Mutational analysis of a minibinder against a carboxypeptidase family protein

The binder covers a surface built mostly from β-strands, where an exposed strand edge offers backbone hydrogen bonds and the adjoining sheet face mixes nonpolar and charged side chains. This surface belongs to a carboxypeptidase family protein from Comamonadaceae, and the binder is a miniprotein of 66 residues. All structures and outcomes described here are computational predictions, and none has been measured experimentally.

The target sequence is: MTTLTSSIARRTARPLAVALLLGMGALMGVAHADTLPPVRTAPTGVEYISGGVGSDEAHAMQQAATRWPASFEFAVKDGAKADFAANVHVTVQDARTGATVLRNVRADGPFMAAKLAPGVYRVTASLDGKALQRQIDVGAKGPAHAVFMWPAGTDMAG

The starting binder sequence is: MYINFTFERDGKQLYYVVVEVKNPEKGEYIVELIDSGPKLEIKAKSTLEAALKVLEWAERNGLRQV

In the starting model, the binder's first strand pairs with the target's edge, with Y2 and N4 bonding to the backbone around target P143 and H145. The binder's helix lays T47, L48, A51, L52 and L55 across the sheet, and its Q65 reaches target R134 and M149. Each step mutates the incumbent, the best design so far, and is carried forward only if it scores above it.

Step 1 combines Y2→K, N4→D, T6→D and Y15→Q, and predicted binding is reduced. The strand pairing survives, but K2 trades the tyrosine's contacts with target K141 and G142 for D137 and A144. D4 loses target I136, D6 only grazes target Q135, and position 15 stays outside the interface. Poorer packing along the strand is a plausible cause, though no single mutation can be blamed.

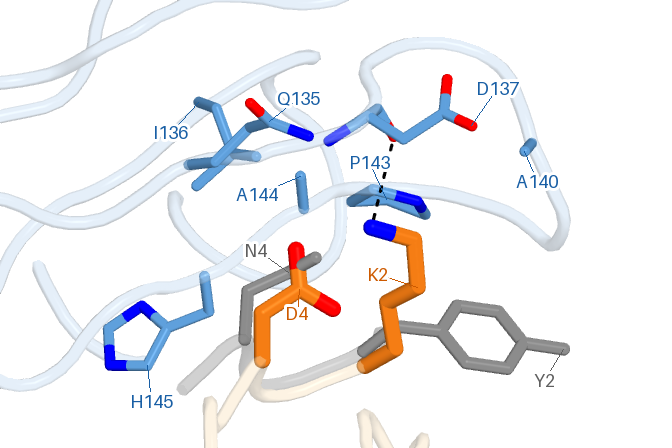
Y2→K and N4→D, with old side chains in gray, new ones in orange and target residues, including I136, D137 and H145, in blue. Each close-up shows one of several predicted models, with close polar atoms joined by dashes; the description keeps to bonds found in a majority of the models.

Step 2 introduces Y2→F, F5→H, E32→V and V66→M, and the variant scores below the incumbent. It cannot be placed reliably on the target, so there are no new contacts to interpret. Of the replaced residues, only Y2 had substantial contact with the target, but the others could matter through the binder's fold.

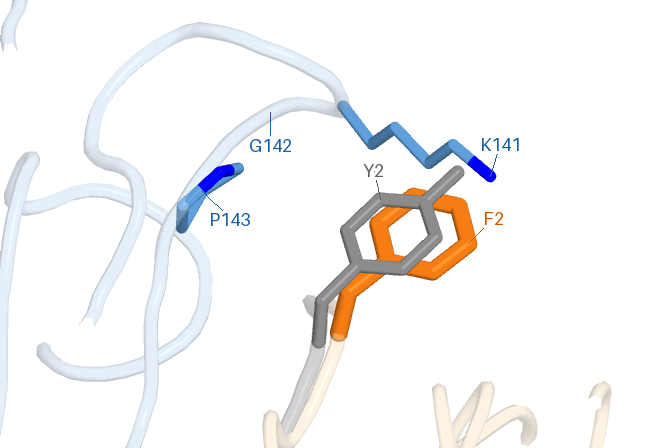
Y2→F beside target K141, G142 and P143.

With Y2→R, F5→I, E32→I and A51→V in step 3, predicted affinity decreases sharply. Again no dependable complex emerges. The mutations affect both the pairing strand and the helix, where A51 rests against target V147, and this step cannot separate their effects.

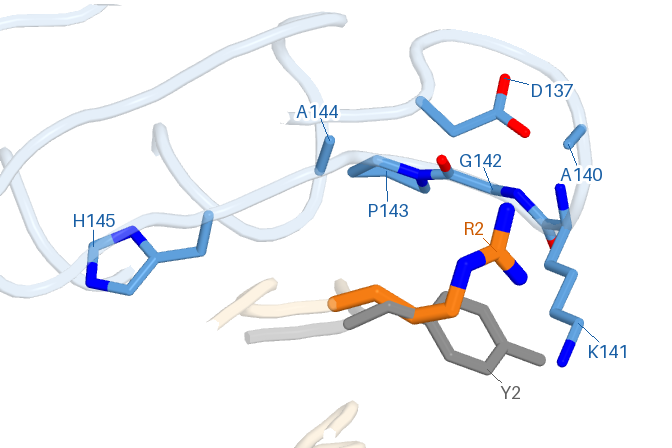
Y2→R near target D137, K141 and P143, with the variant superimposed on the earlier design's pose.

Step 4 makes E32→W alone, and predicted affinity is lower. Neither side chain holds a lasting contact with the target, yet the binder shifts: Y2 leaves target G142, while T6 and Y16 let go of target Q135. The bulky indole presumably acts indirectly, by disturbing neighboring binder strands.

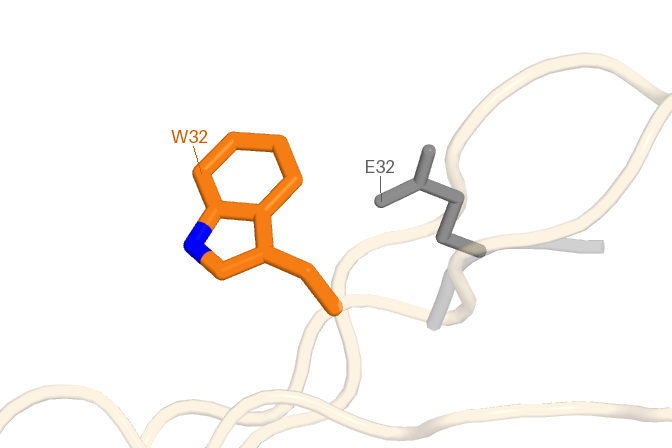
E32→W, with the old binder superimposed on the new pose and no target residue near enough to show.

In step 5, L48→A reduces predicted binding. The leucine lies against a nonpolar patch formed by target A75, A82, F84 and M149, whereas alanine offers only a backbone hydrogen bond to target E73. The binder moves and its L52 picks up target K77 and A80, which apparently does not repay the lost hydrophobic packing.

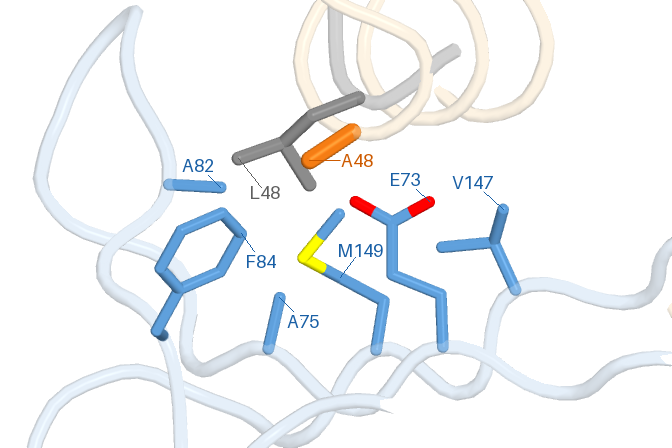
L48→A among target E73, A75, A82, F84 and M149.

Step 6 brings together Y2→F, I3→T, N4→F and A51→P, and scores far below the incumbent. The binder's placement is too uncertain to read contacts from. Proline lacks the amide hydrogen that a helix needs, which makes P51 a reasonable suspect, but the strand mutations may also contribute.

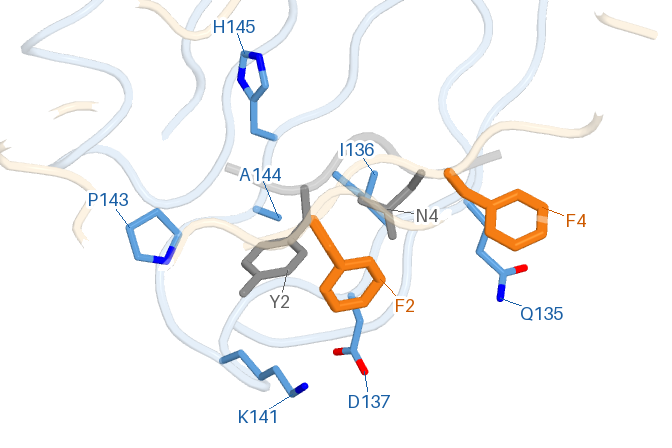
Y2→F and N4→F alongside target I136, K141, P143 and H145.

Predicted affinity decreases with Y2→N in step 7. The tyrosine leans on target K141 and G142 and pairs with the backbone of P143 and H145, while the asparagine instead bonds to the backbone of target K141. Binder T6 also loses its bond to target Q135, suggesting a less securely seated strand in this sequence context.

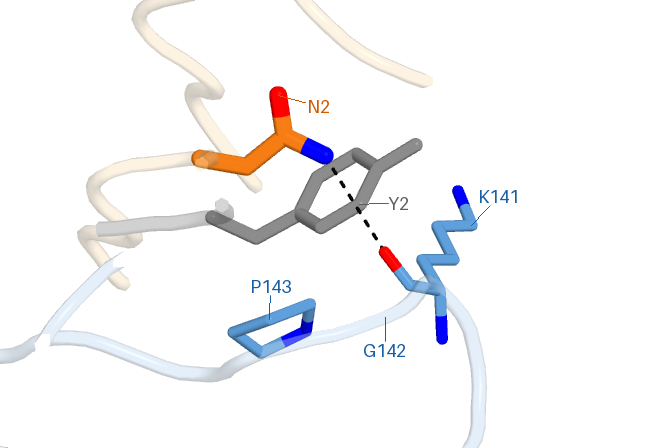
Y2→N next to target K141, G142 and P143.

Step 8, I3→V, lowers predicted affinity. Both residues lie against target H145, so the contacts do not explain the difference. Valine keeps the β-branching that suits a strand but is one carbon smaller, and may fill the space less completely.

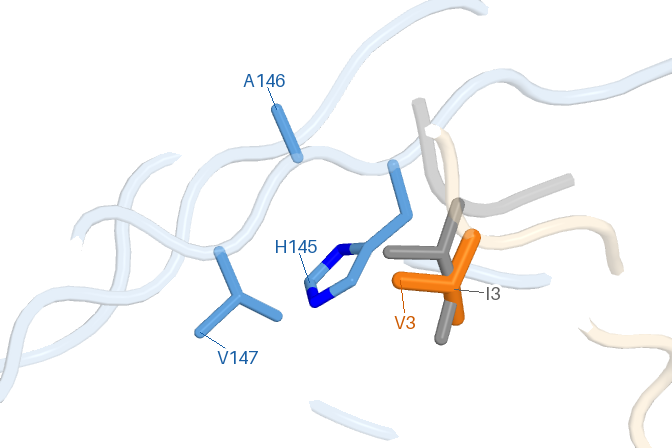
I3→V opposite target H145, A146 and V147.

Step 9 makes A51→V, and predicted binding is greatly reduced. Alanine's methyl group sits directly against target V147, and with valine no credible binding arrangement is found. The likely reason is that the helix lies too close to the sheet to admit a branched side chain. This mutation could be enough to account for step 3.

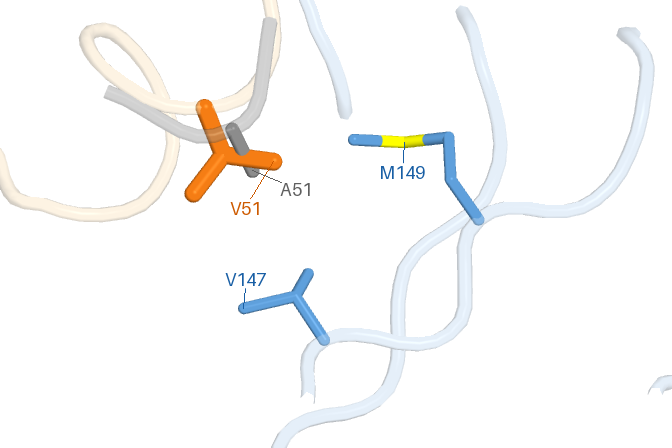
A51→V facing target V147 and M149.

Step 10 makes T6→Y, and predicted binding is greatly improved. Threonine touches target R134 and bonds to the backbone of Q135, whereas tyrosine lies against Q135. The binder resettles, bringing its V18 onto target K141 and taking its Y16 off target Q135. The gain may come from the broad ring, the altered seating or both. This variant becomes the incumbent.

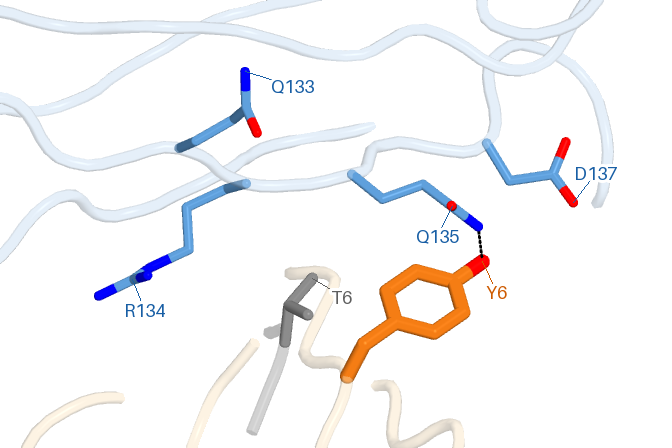
T6→Y near target Q133, R134, Q135 and D137.

Step 11 adds N4→F, which scores below the new incumbent. Phenylalanine keeps the contact with target I136 and extends its packing to D137 and A144, but it cannot form asparagine's hydrogen bond to the D137 backbone. The incumbent's salt bridge from binder E32 to target K141 also disappears. In this background, the polar losses seem to outweigh the added packing.

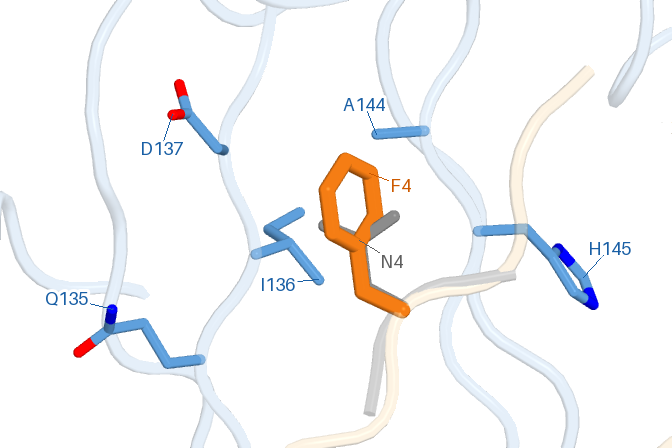
N4→F beside target I136, D137, A144 and H145.

With V66→A in step 12, predicted affinity is much lower. The binder's terminal valine only brushes target Q133 and R134, and alanine still brushes Q133, so local contacts hardly explain so large an effect. Elsewhere, binder L55 loses target M149 and L52 gains target K77, hinting that the valine helps position the helix.

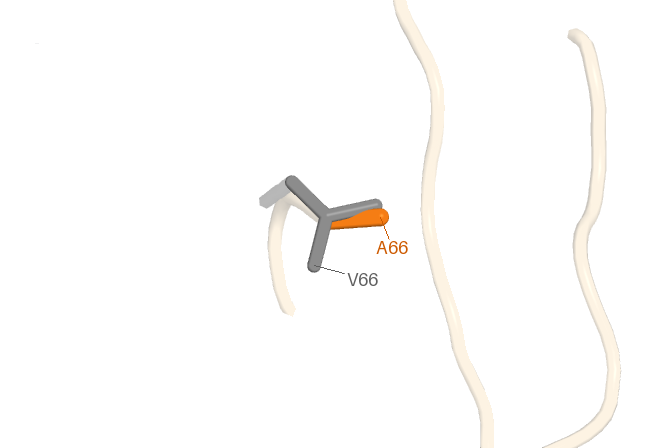
V66→A, with no target residue close enough to be drawn.

In step 13, Y2→D strongly reduces predicted binding. Backbone pairing with target P143 and H145 persists, but the ring's contacts with K141 and G142 are gone, and binder V18 and E32 both lose target K141. Although aspartate might be expected to attract that lysine, no such salt bridge appears, and its charge may be costly to desolvate here.

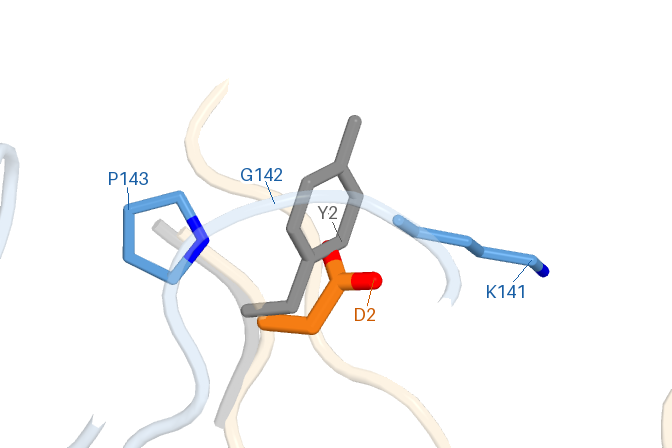
Y2→D near target K141, G142 and P143.

Step 14 combines Y2→N, N4→F, Y6→T and L40→I, and predicted affinity increases. N2 retains the backbone pairing, F4 covers target I136, D137 and A144, and the restored T6 bonds to the backbone of target Q135. Position 40 remains away from the target. Binder M1, Y16 and Q65 gain contacts with target P143, Q135 and L132, respectively, while those with target K141, G142 and A75 are lost.

All four mutations pass into the new incumbent. Individually, Y2→N and N4→F scored below their incumbents, and Y6→T reverses an earlier gain. One reading is that F4 suits the strand's position when flanked by smaller residues, but no variant isolates this, and I40 may contribute through the fold.

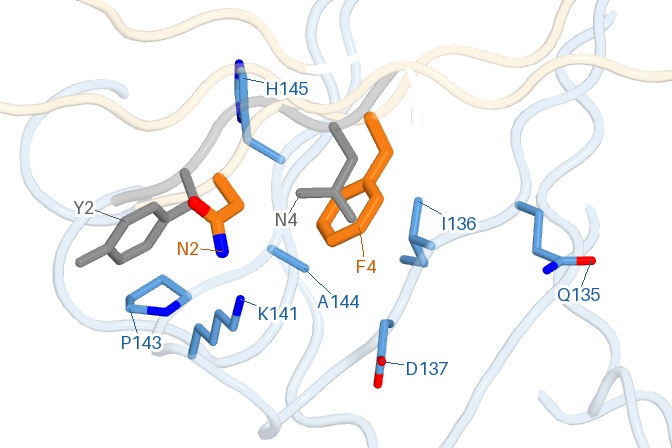
N4→F and Y2→N along target I136, D137, P143, A144 and H145.

Step 15 introduces N2→T, F4→Q, T47→H and Q65→I, and predicted affinity falls steeply. H47 lacks threonine's hydrogen bond to target E73, and I65 touches target R134 but cannot reproduce glutamine's bonds to that residue and the M149 backbone. Q4 bonds to the backbone of target D137 while giving up A144. The strand stays paired, but the binder shifts and releases target Q135. The lost polar anchors may share responsibility with the lost ring.

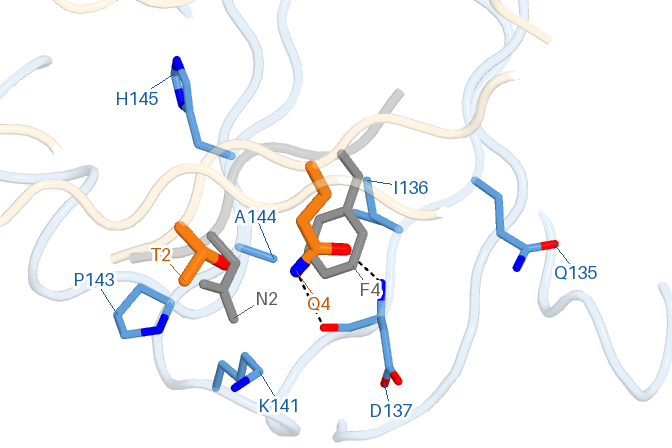
F4→Q and N2→T beside target I136, D137, P143 and H145.

The Y16→N variant of step 16 scores below the incumbent. Tyrosine reaches from the binder's second strand to rest on target Q135, which the shorter asparagine scarcely meets. That reach appears useful with threonine at position 6, although the Y6 design did without the contact.

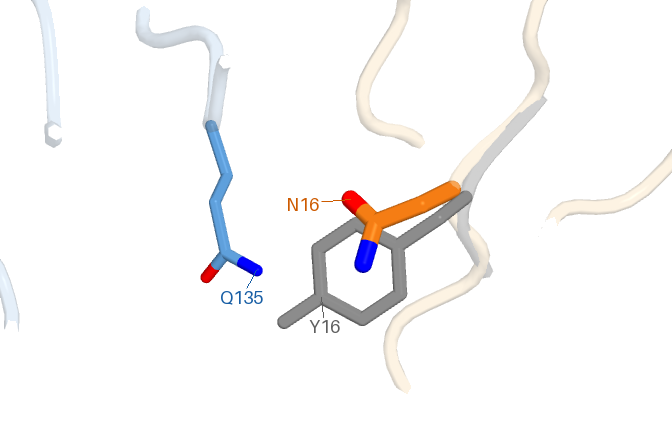
Y16→N and target Q135.

In step 17, I3→S leaves predicted binding greatly reduced. Isoleucine lies against target H145, whereas the serine variant has no well-defined position on the target. Together with the milder loss for valine, this suggests that position 3 needs nonpolar bulk, whether to cover the histidine or to support the binder's own strand.

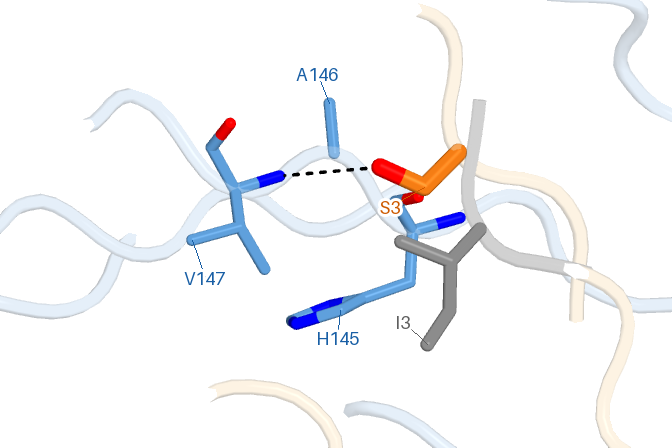
I3→S across from target H145, A146 and V147.

Step 18 makes M1→I, F4→Y, L52→E and V66→S, and predicted affinity is far lower, so the incumbent stands. In the shifted complex, I1 exchanges target A65 for T66, and Y4 keeps the ring's contacts while adding a bond to the backbone of target D137. E52 leaves target K81 and bonds to the A82 backbone, and S66 loosens its contact with target Q133. A carboxylate against target M149 may be unfavorable, and the loss of V66 recalls step 12, but neither effect is isolated here.

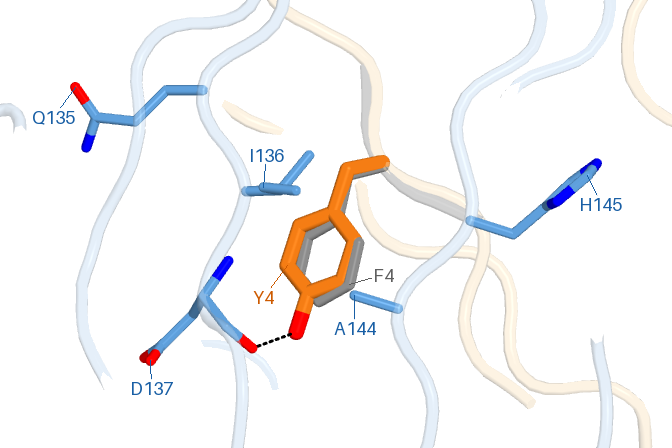
F4→Y near target I136, D137 and A144, with the old binder superimposed on the new pose.

The best design overall comes from step 14. It differs from the start by Y2→N, N4→F and L40→I, scores far above it, and has a confidently predicted interface.

Its sequence is: MNIFFTFERDGKQLYYVVVEVKNPEKGEYIVELIDSGPKIEIKAKSTLEAALKVLEWAERNGLRQV

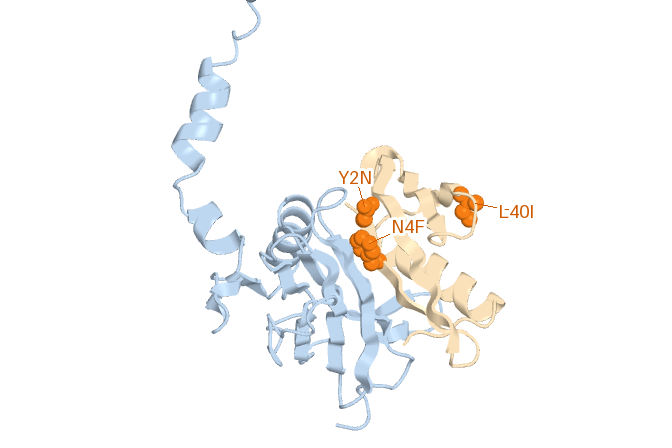
The whole final complex, with the target in pale blue, the binder in pale orange and side chains that differ from the start as orange spheres.

For this target, the predictions favor a binder strand whose positions 2 and 4 pair with the backbone at target P143 and H145, with isoleucine at position 3 against the histidine. The strand's side chains are best chosen together: Y2, N4 and Y6 score well as a set, and N2, F4 and T6 score higher when accompanied by I40. Both arrangements put a tyrosine on target Q135, from binder position 6 or 16.

On the binder's helix, the predictions favor a large aliphatic residue at 48 for the patch around target F84 and an alanine at 51 against target V147. The best design also keeps leucines at 52 and 55 over target M149, and hydrogen-bonding side chains at 47 and 65 for target E73 and R134, though none of these is tested alone. The changes to avoid in the binder, as modelled, are added bulk at 51, smaller residues at 3, 16 or 48, aspartate at 2, tryptophan at 32, and trimming V66, despite its slight contact with the target.